The target is a DUF5024 domain-containing protein from Xylanibacter caecicola, possibly just one domain of it. Its site lies across a set of β-strands that present both nonpolar and polar side chains.

Target sequence: MKNRLFVFISLLLCNCAAMTAQNKIDALVETCSSTGNTSFTSVVERDPATRKVKKVVKMLSITNNDVPKFRSAFESESGTGQYIVNSNNDSNSYMLITGDRHKTRIYMLEYRRNRDGSVTIIIK

The starting design, a 64-residue minibinder: QSFFNAIIQGKDAVQKIKSPNPEEQKEIVKKMVEILLKALDRDDLDVSVSVDEDGYLEVRVRRR

Structure prediction before any mutation:
């Protein structure tokens, strides 16, 4: 009985870890948002009839020093979904669309040359 | 204030982008904005993308 409960709890923890350890962009947003030196917001929209989460919008302001980390994370994840880049010597925008048939995840990085930027995650 | 942040906040937004290939980038930028508006459920906003006579790509999001 105790061994079955431990296995059950371990399986639940593995599932939770898999859902929280999504990709490198998600991990960086969690790391940067937890330091408290940048602006972070997370808005959760629920369907009032079913009470299920309908949409999550996460927004993180990032400093210029963090831009290369996020750019690298976007590039490393580019093969996991639809990847759209609009980049020139002034304006830089990266979009990654991933997910499965139940949830779509949209990641956006926006920054200007040598300036602070922003990262947005939309889950719906 | 970034262009995409203004859109997420539901504001009218205009951005001019200096681009060496503005006609080529016109459809890319329009697609990115359309995907964002759809994801945000903002069917009350229109996007227009044009190239001005100075070669700048002008991206405008505004209420219908």

Every structure and outcome here is a prediction, with no measured affinity behind it. At the start, the binder's first helix lies against target M108, E110 and T120, and its second runs past target I84, M95, I97 and I122. Each variant is built on the template, the best design so far.

Binder L40, ending the second helix, rests on target I122 and makes a backbone hydrogen bond to K55. What does L40Y do?

Computed binding goes down sharply. Tyrosine reaches target V57 and I122, but the K55 bond is lost, as are first-helix contacts with E110 and T120. The larger ring may shift the whole binder.

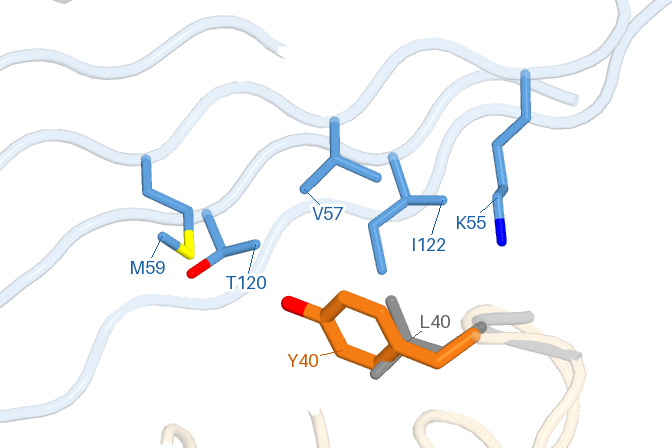
L40Y, with the old side chain gray, the new one orange, and target residues including K55, V57 and I122 blue. These views use one predicted model apiece and draw its polar contacts as dashes; the text counts only contacts that most of the models share.

Binder P20 sits in a loop and only grazes target N88. How does P20A fare?

It underperforms badly in silico, and the binder can no longer be placed reliably. So faint a contact does not explain this; proline's rigidity may shape the loop.

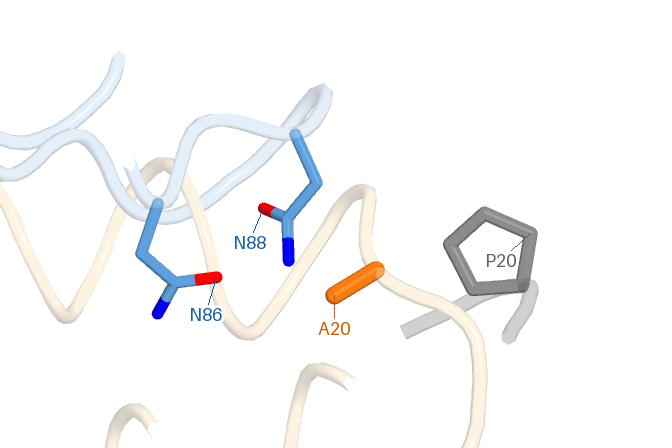
P20A laid onto the template's pose, near target N86 and N88.

Binder Q15, in the first strand, brushes target S91 and E110. What follows from Q15E?

Computed binding holds level, and the template stays. Glutamate forms a salt bridge with target R112 but sits near the like charge of E110, so attraction and repulsion may cancel.

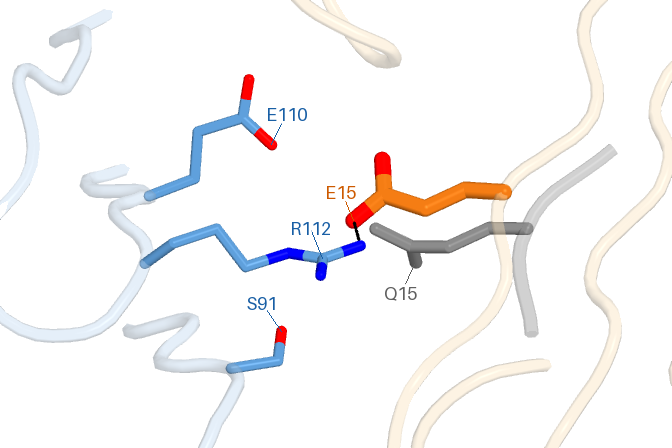
Q15E beside target S91, E110 and R112.

Binder V33, in the second helix, has no consistent target contact. What comes of V33I?

It outperforms the template in silico and replaces it. Isoleucine only skims target M95, and contacts elsewhere with N86 and Y94 disappear, so the contacts offer little explanation. Perhaps the extra carbon adjusts how the helix packs.

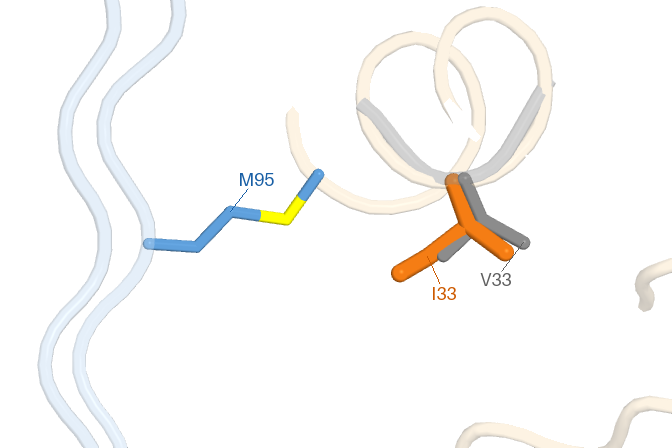
V33I near target M95, with the old binder laid onto the new pose.

In this template, binder Q15 lies against target N86 and hydrogen-bonds to S93. What does Q15M do?

Predicted affinity is about the same, and the change is not kept. Methionine retains the N86 contact without the S93 bond, suggesting that this bond adds little.

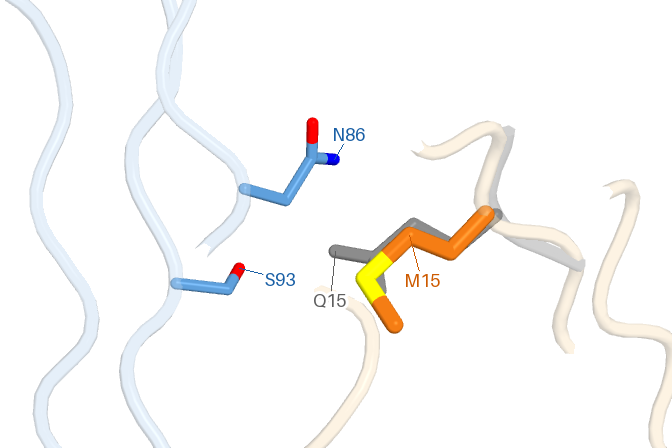
Q15M beside target N86 and S93.

Binder I35, in the second helix, leans on target I97. How does I35L compare?

The two are on a par in silico, so isoleucine stays. Leucine also meets I97, which seems to accept either shape of this nonpolar side chain.

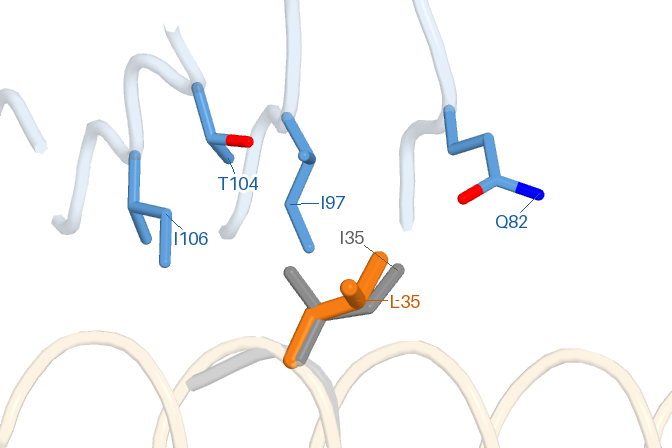
I35L among target Q82, I97, T104 and I106.

Binder loop residue D41 forms salt bridges with target K55 and K124, close to the like charge of E45. What is the effect of D41Y?

The change is expected to hurt. Tyrosine lies against target K54 and K55, but both salt bridges are gone. They probably outweigh any repulsion from E45.

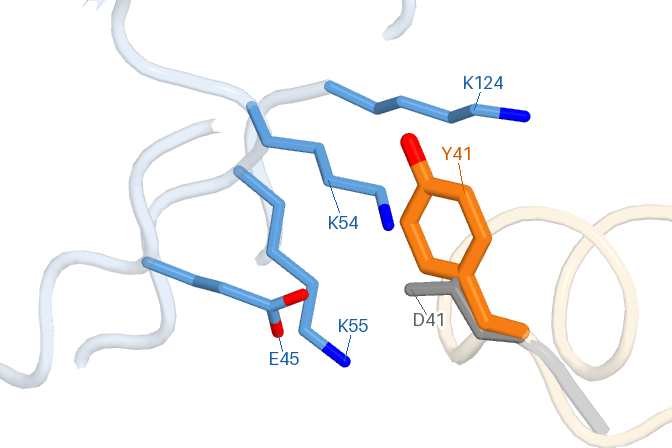
D41Y among target E45, K54, K55 and K124.

Binder F4, in the first helix, touches target S93, Y94, M95, M108 and E110, with a backbone hydrogen bond to E110. What happens with F4N?

Computed binding goes down steeply, and no dependable bound arrangement emerges. Small, polar asparagine presumably cannot replace a ring that covers two methionines.

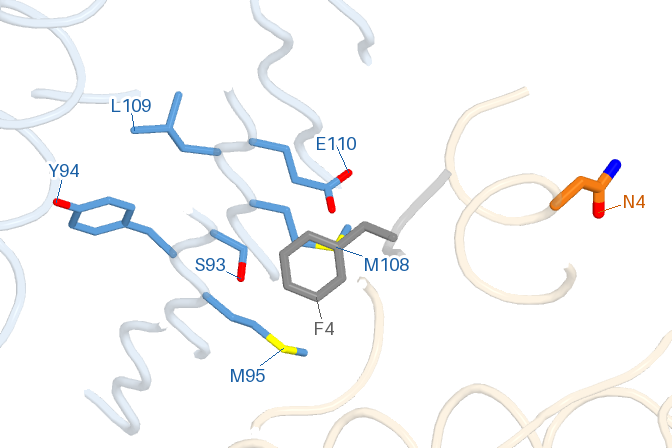
F4N laid onto the template's pose, near target S93, M95, M108 and E110.

Binder S2, in the opening loop, hydrogen-bonds to target E110. What does S2L bring?

It is expected to enhance affinity and joins the template. Leucine spreads over target E110, Y111, G117 and S118. Burying this surface is probably worth more than serine's bond, for which water competes.

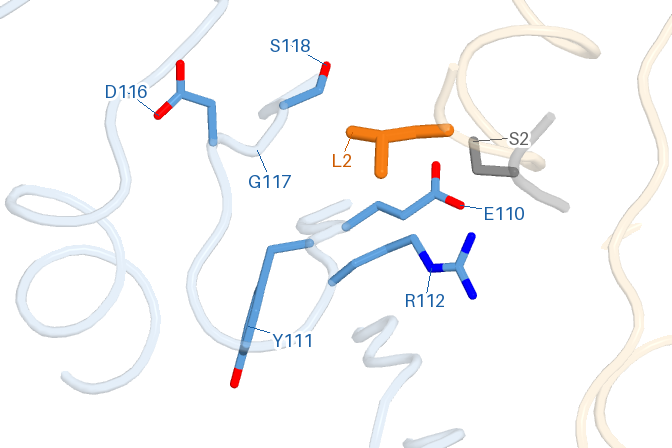
S2L beside target E110, Y111, G117 and S118.

Binder L2 now covers that patch. In the first helix, N5 hydrogen-bonds to target E110 and S118, and binder I8 touches target M59 and T120. How does L2F+N5D+I8L fare?

Computed binding hardly moves, and the template stands. Phenylalanine trades target G117 for R112, aspartate loses S118 and brings a like charge near E110, and leucine keeps only T120. The effects may be small or may offset one another.

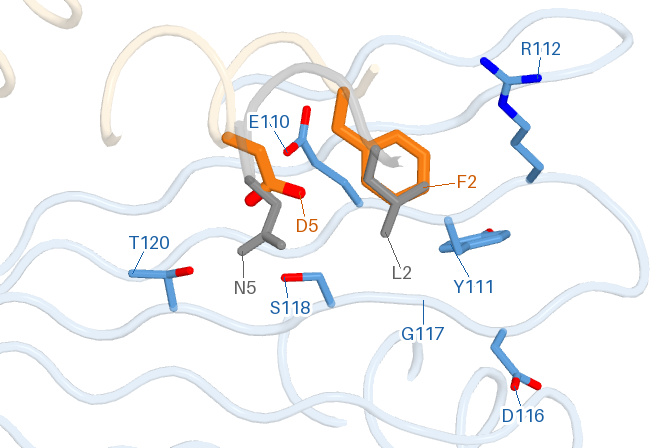
L2F and N5D near target E110, Y111, R112 and S118.

Binder N5 still bonds to target E110 and S118, binder Q15 now bonds to target S91, and binder I28, in the second helix, grazes target I84, V85 and N86. What does N5Q+Q15M+I28R do?

Computed binding goes up, and all three changes carry forward. Glutamine keeps both bonds, methionine rests on target N86, and arginine hydrogen-bonds to the backbone of target Y83. Binder A39 also gains a backbone bond to target K55. Arginine's reach may contribute, and Q15M alone was neutral earlier, but no single change can be credited.

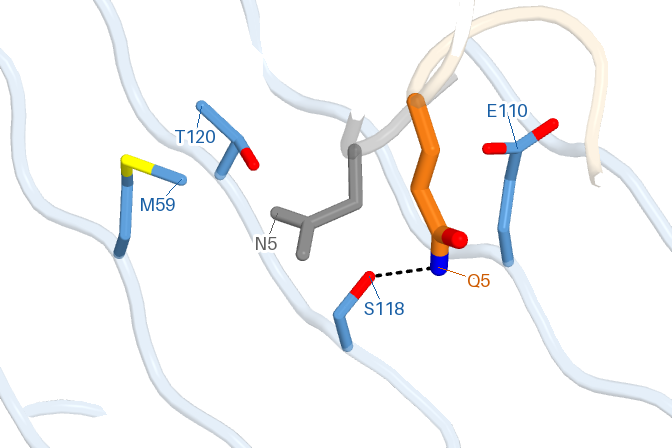
N5Q among target M59, E110, S118 and T120.

In the binder's first strand, K16 makes a backbone bond to target N86, which binder I17 also touches. Binder D41 pairs with target K55 and K124. What comes of K16S+I17Y+D41W?

The variant underperforms in silico. Serine's backbone bond goes to target N88, tyrosine bonds to N86, and tryptophan lies against E45, K54 and K55. As with D41Y, the lost salt bridges are a plausible cause, though not isolated here.

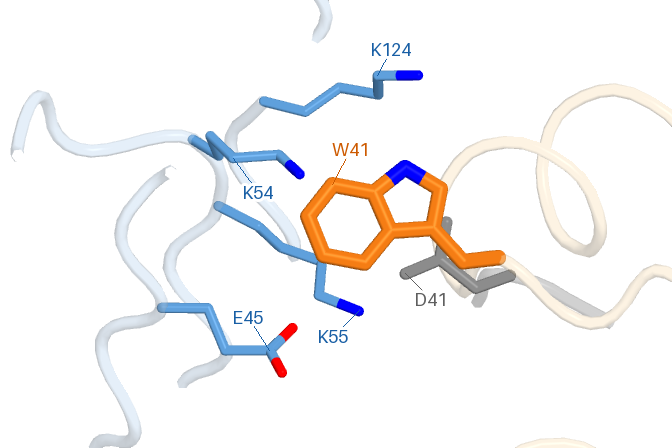
D41W among target E45, K54, K55 and K124.

Binder A39, late in the second helix, has a backbone bond to target K55. What does A39L do?

It is expected to reduce affinity greatly, and the binder's placement becomes uncertain. The helix probably approaches the target too closely here to fit leucine.

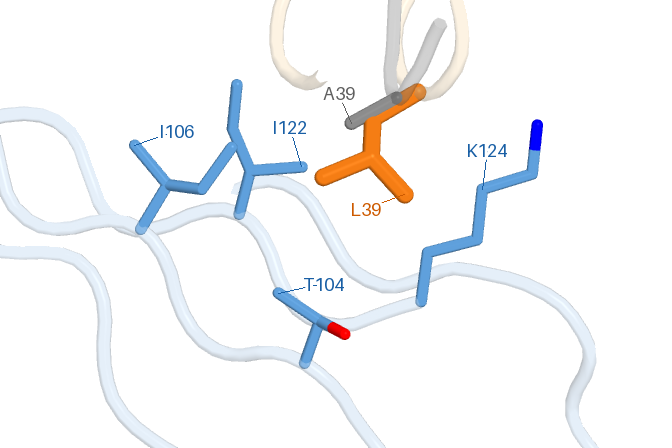
A39L near target T104, I106, I122 and K124.

Binder R62, in the third strand, makes no lasting target contact. How does the charge reversal R62E fare?

Predicted binding is essentially unchanged, and arginine stays. Glutamate makes no steady contact either, so the charge is probably too remote to matter.

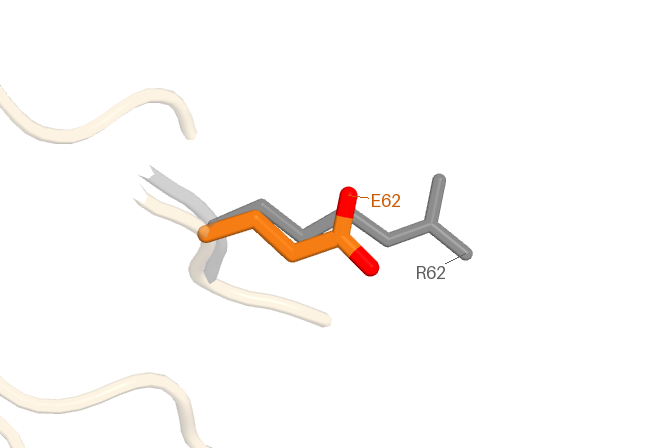
R62E, with no target residue close enough to draw.

Binder I17 touches target N86, binder I35 touches target I97, and binder A39 bonds to target K55. What follows from I17V+I35V+A39E?

Computed binding goes far down. Both valines keep their partners, while glutamate presses against target T104, I106 and K124. Backbone bonds to target K55, N86 and K124 vanish. Crowding at binder position 39 would fit the A39L result, although the valines may share the blame.

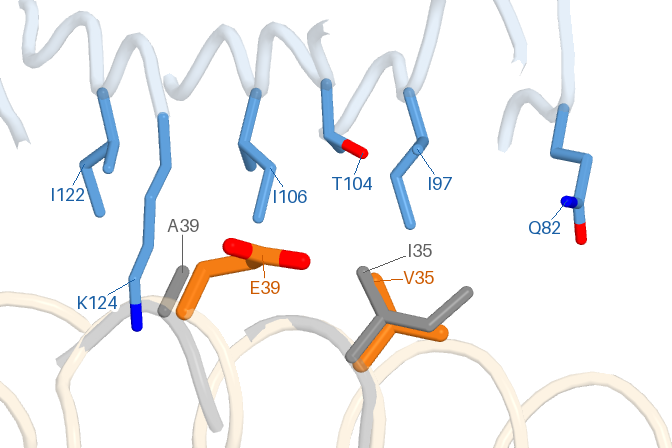
A39E and I35V near target I97, T104, I106 and K124.

Binder Q5 bonds to target E110 and S118, binder M15 rests on target N86, and binder A39 bonds to target K55. What about Q5T+M15N+A39W?

The combination is expected to hurt severely and yields no trustworthy pose. Bulky tryptophan at position 39 is the natural suspect, but its effect cannot be separated from the others.

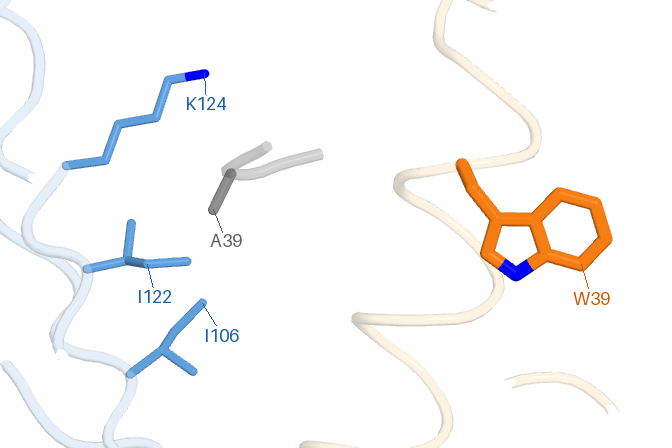
A39W laid onto the template's pose, near target I106, I122 and K124.

Binder F4 covers target S93, M95, M108 and E110, binder Q5 bonds to target E110 and S118, and binder V29, in the second helix, brushes target I84. How does F4L+Q5R+V29R compare?

It underperforms by a wide margin in silico, with no clear docking position. Losing the aromatic ring may be costly, as F4N suggested, though either arginine could also interfere.

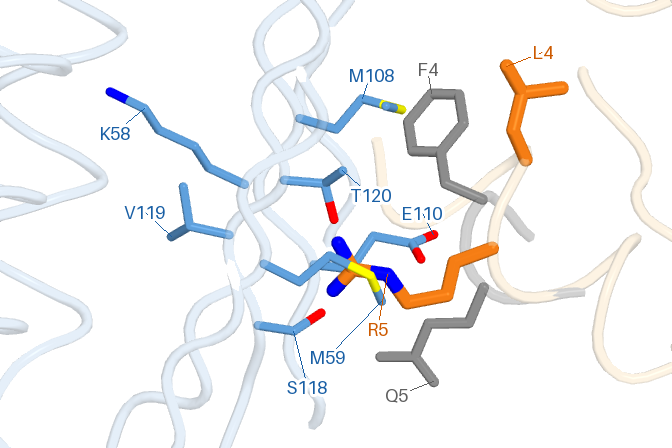
F4L and Q5R laid onto the template's pose, near target M108, E110 and S118.

Binder I8 sits against target T120. What does I8L do by itself?

Computed binding stays about level, so the template is retained. Leucine touches T120 too, apparently an even exchange between side chains of equal size.

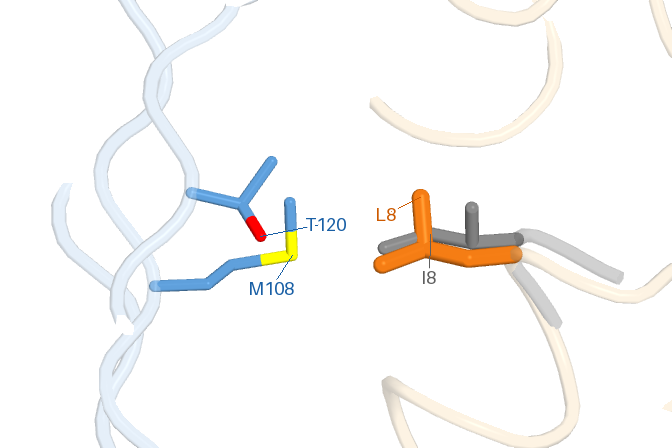
I8L beside target M108 and T120.

The best design carries S2L+N5Q+Q15M+I28R+V33I. It far outperforms the start in silico, and its interface is predicted with confidence.

Final sequence: QLFFQAIIQGKDAVMKIKSPNPEEQKERVKKMIEILLKALDRDDLDVSVSVDEDGYLEVRVRRR

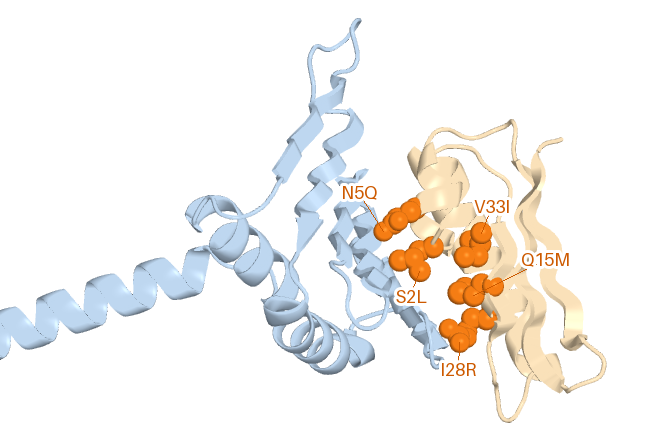
The final complex, with the target pale blue, the binder pale orange and side chains that differ from the start as orange spheres.

Against this target, the predictions favor a binder that covers the nonpolar face of the strands and adds polar bonds around it. Near the binder's N-terminus, that means aromatic F4 over target M95 and M108, a sizeable nonpolar residue at position 2 along target E110 to R112, and backbone bonds from positions 3 to 5 to target E110. In the second helix, nonpolar M32, I35, L36 and L40 together cover target I84, M95, I97, I106, M108 and I122, and isoleucine is preferred to valine at binder position 33. Binder Q5, M15 and R28 are favored as a set, reaching target S118, N86 and the Y83 backbone, respectively.

The predictions also favor keeping the binder's small alanine at 39, its proline at 20 and an acidic residue at 41 to pair with target K55 and K124. Binder positions 8, 15, 35 and 62 tolerate the single changes tried. The changes to avoid are removing the ring at 4, enlarging 39 or 40, and trading the salt bridges at 41 for aromatic contact.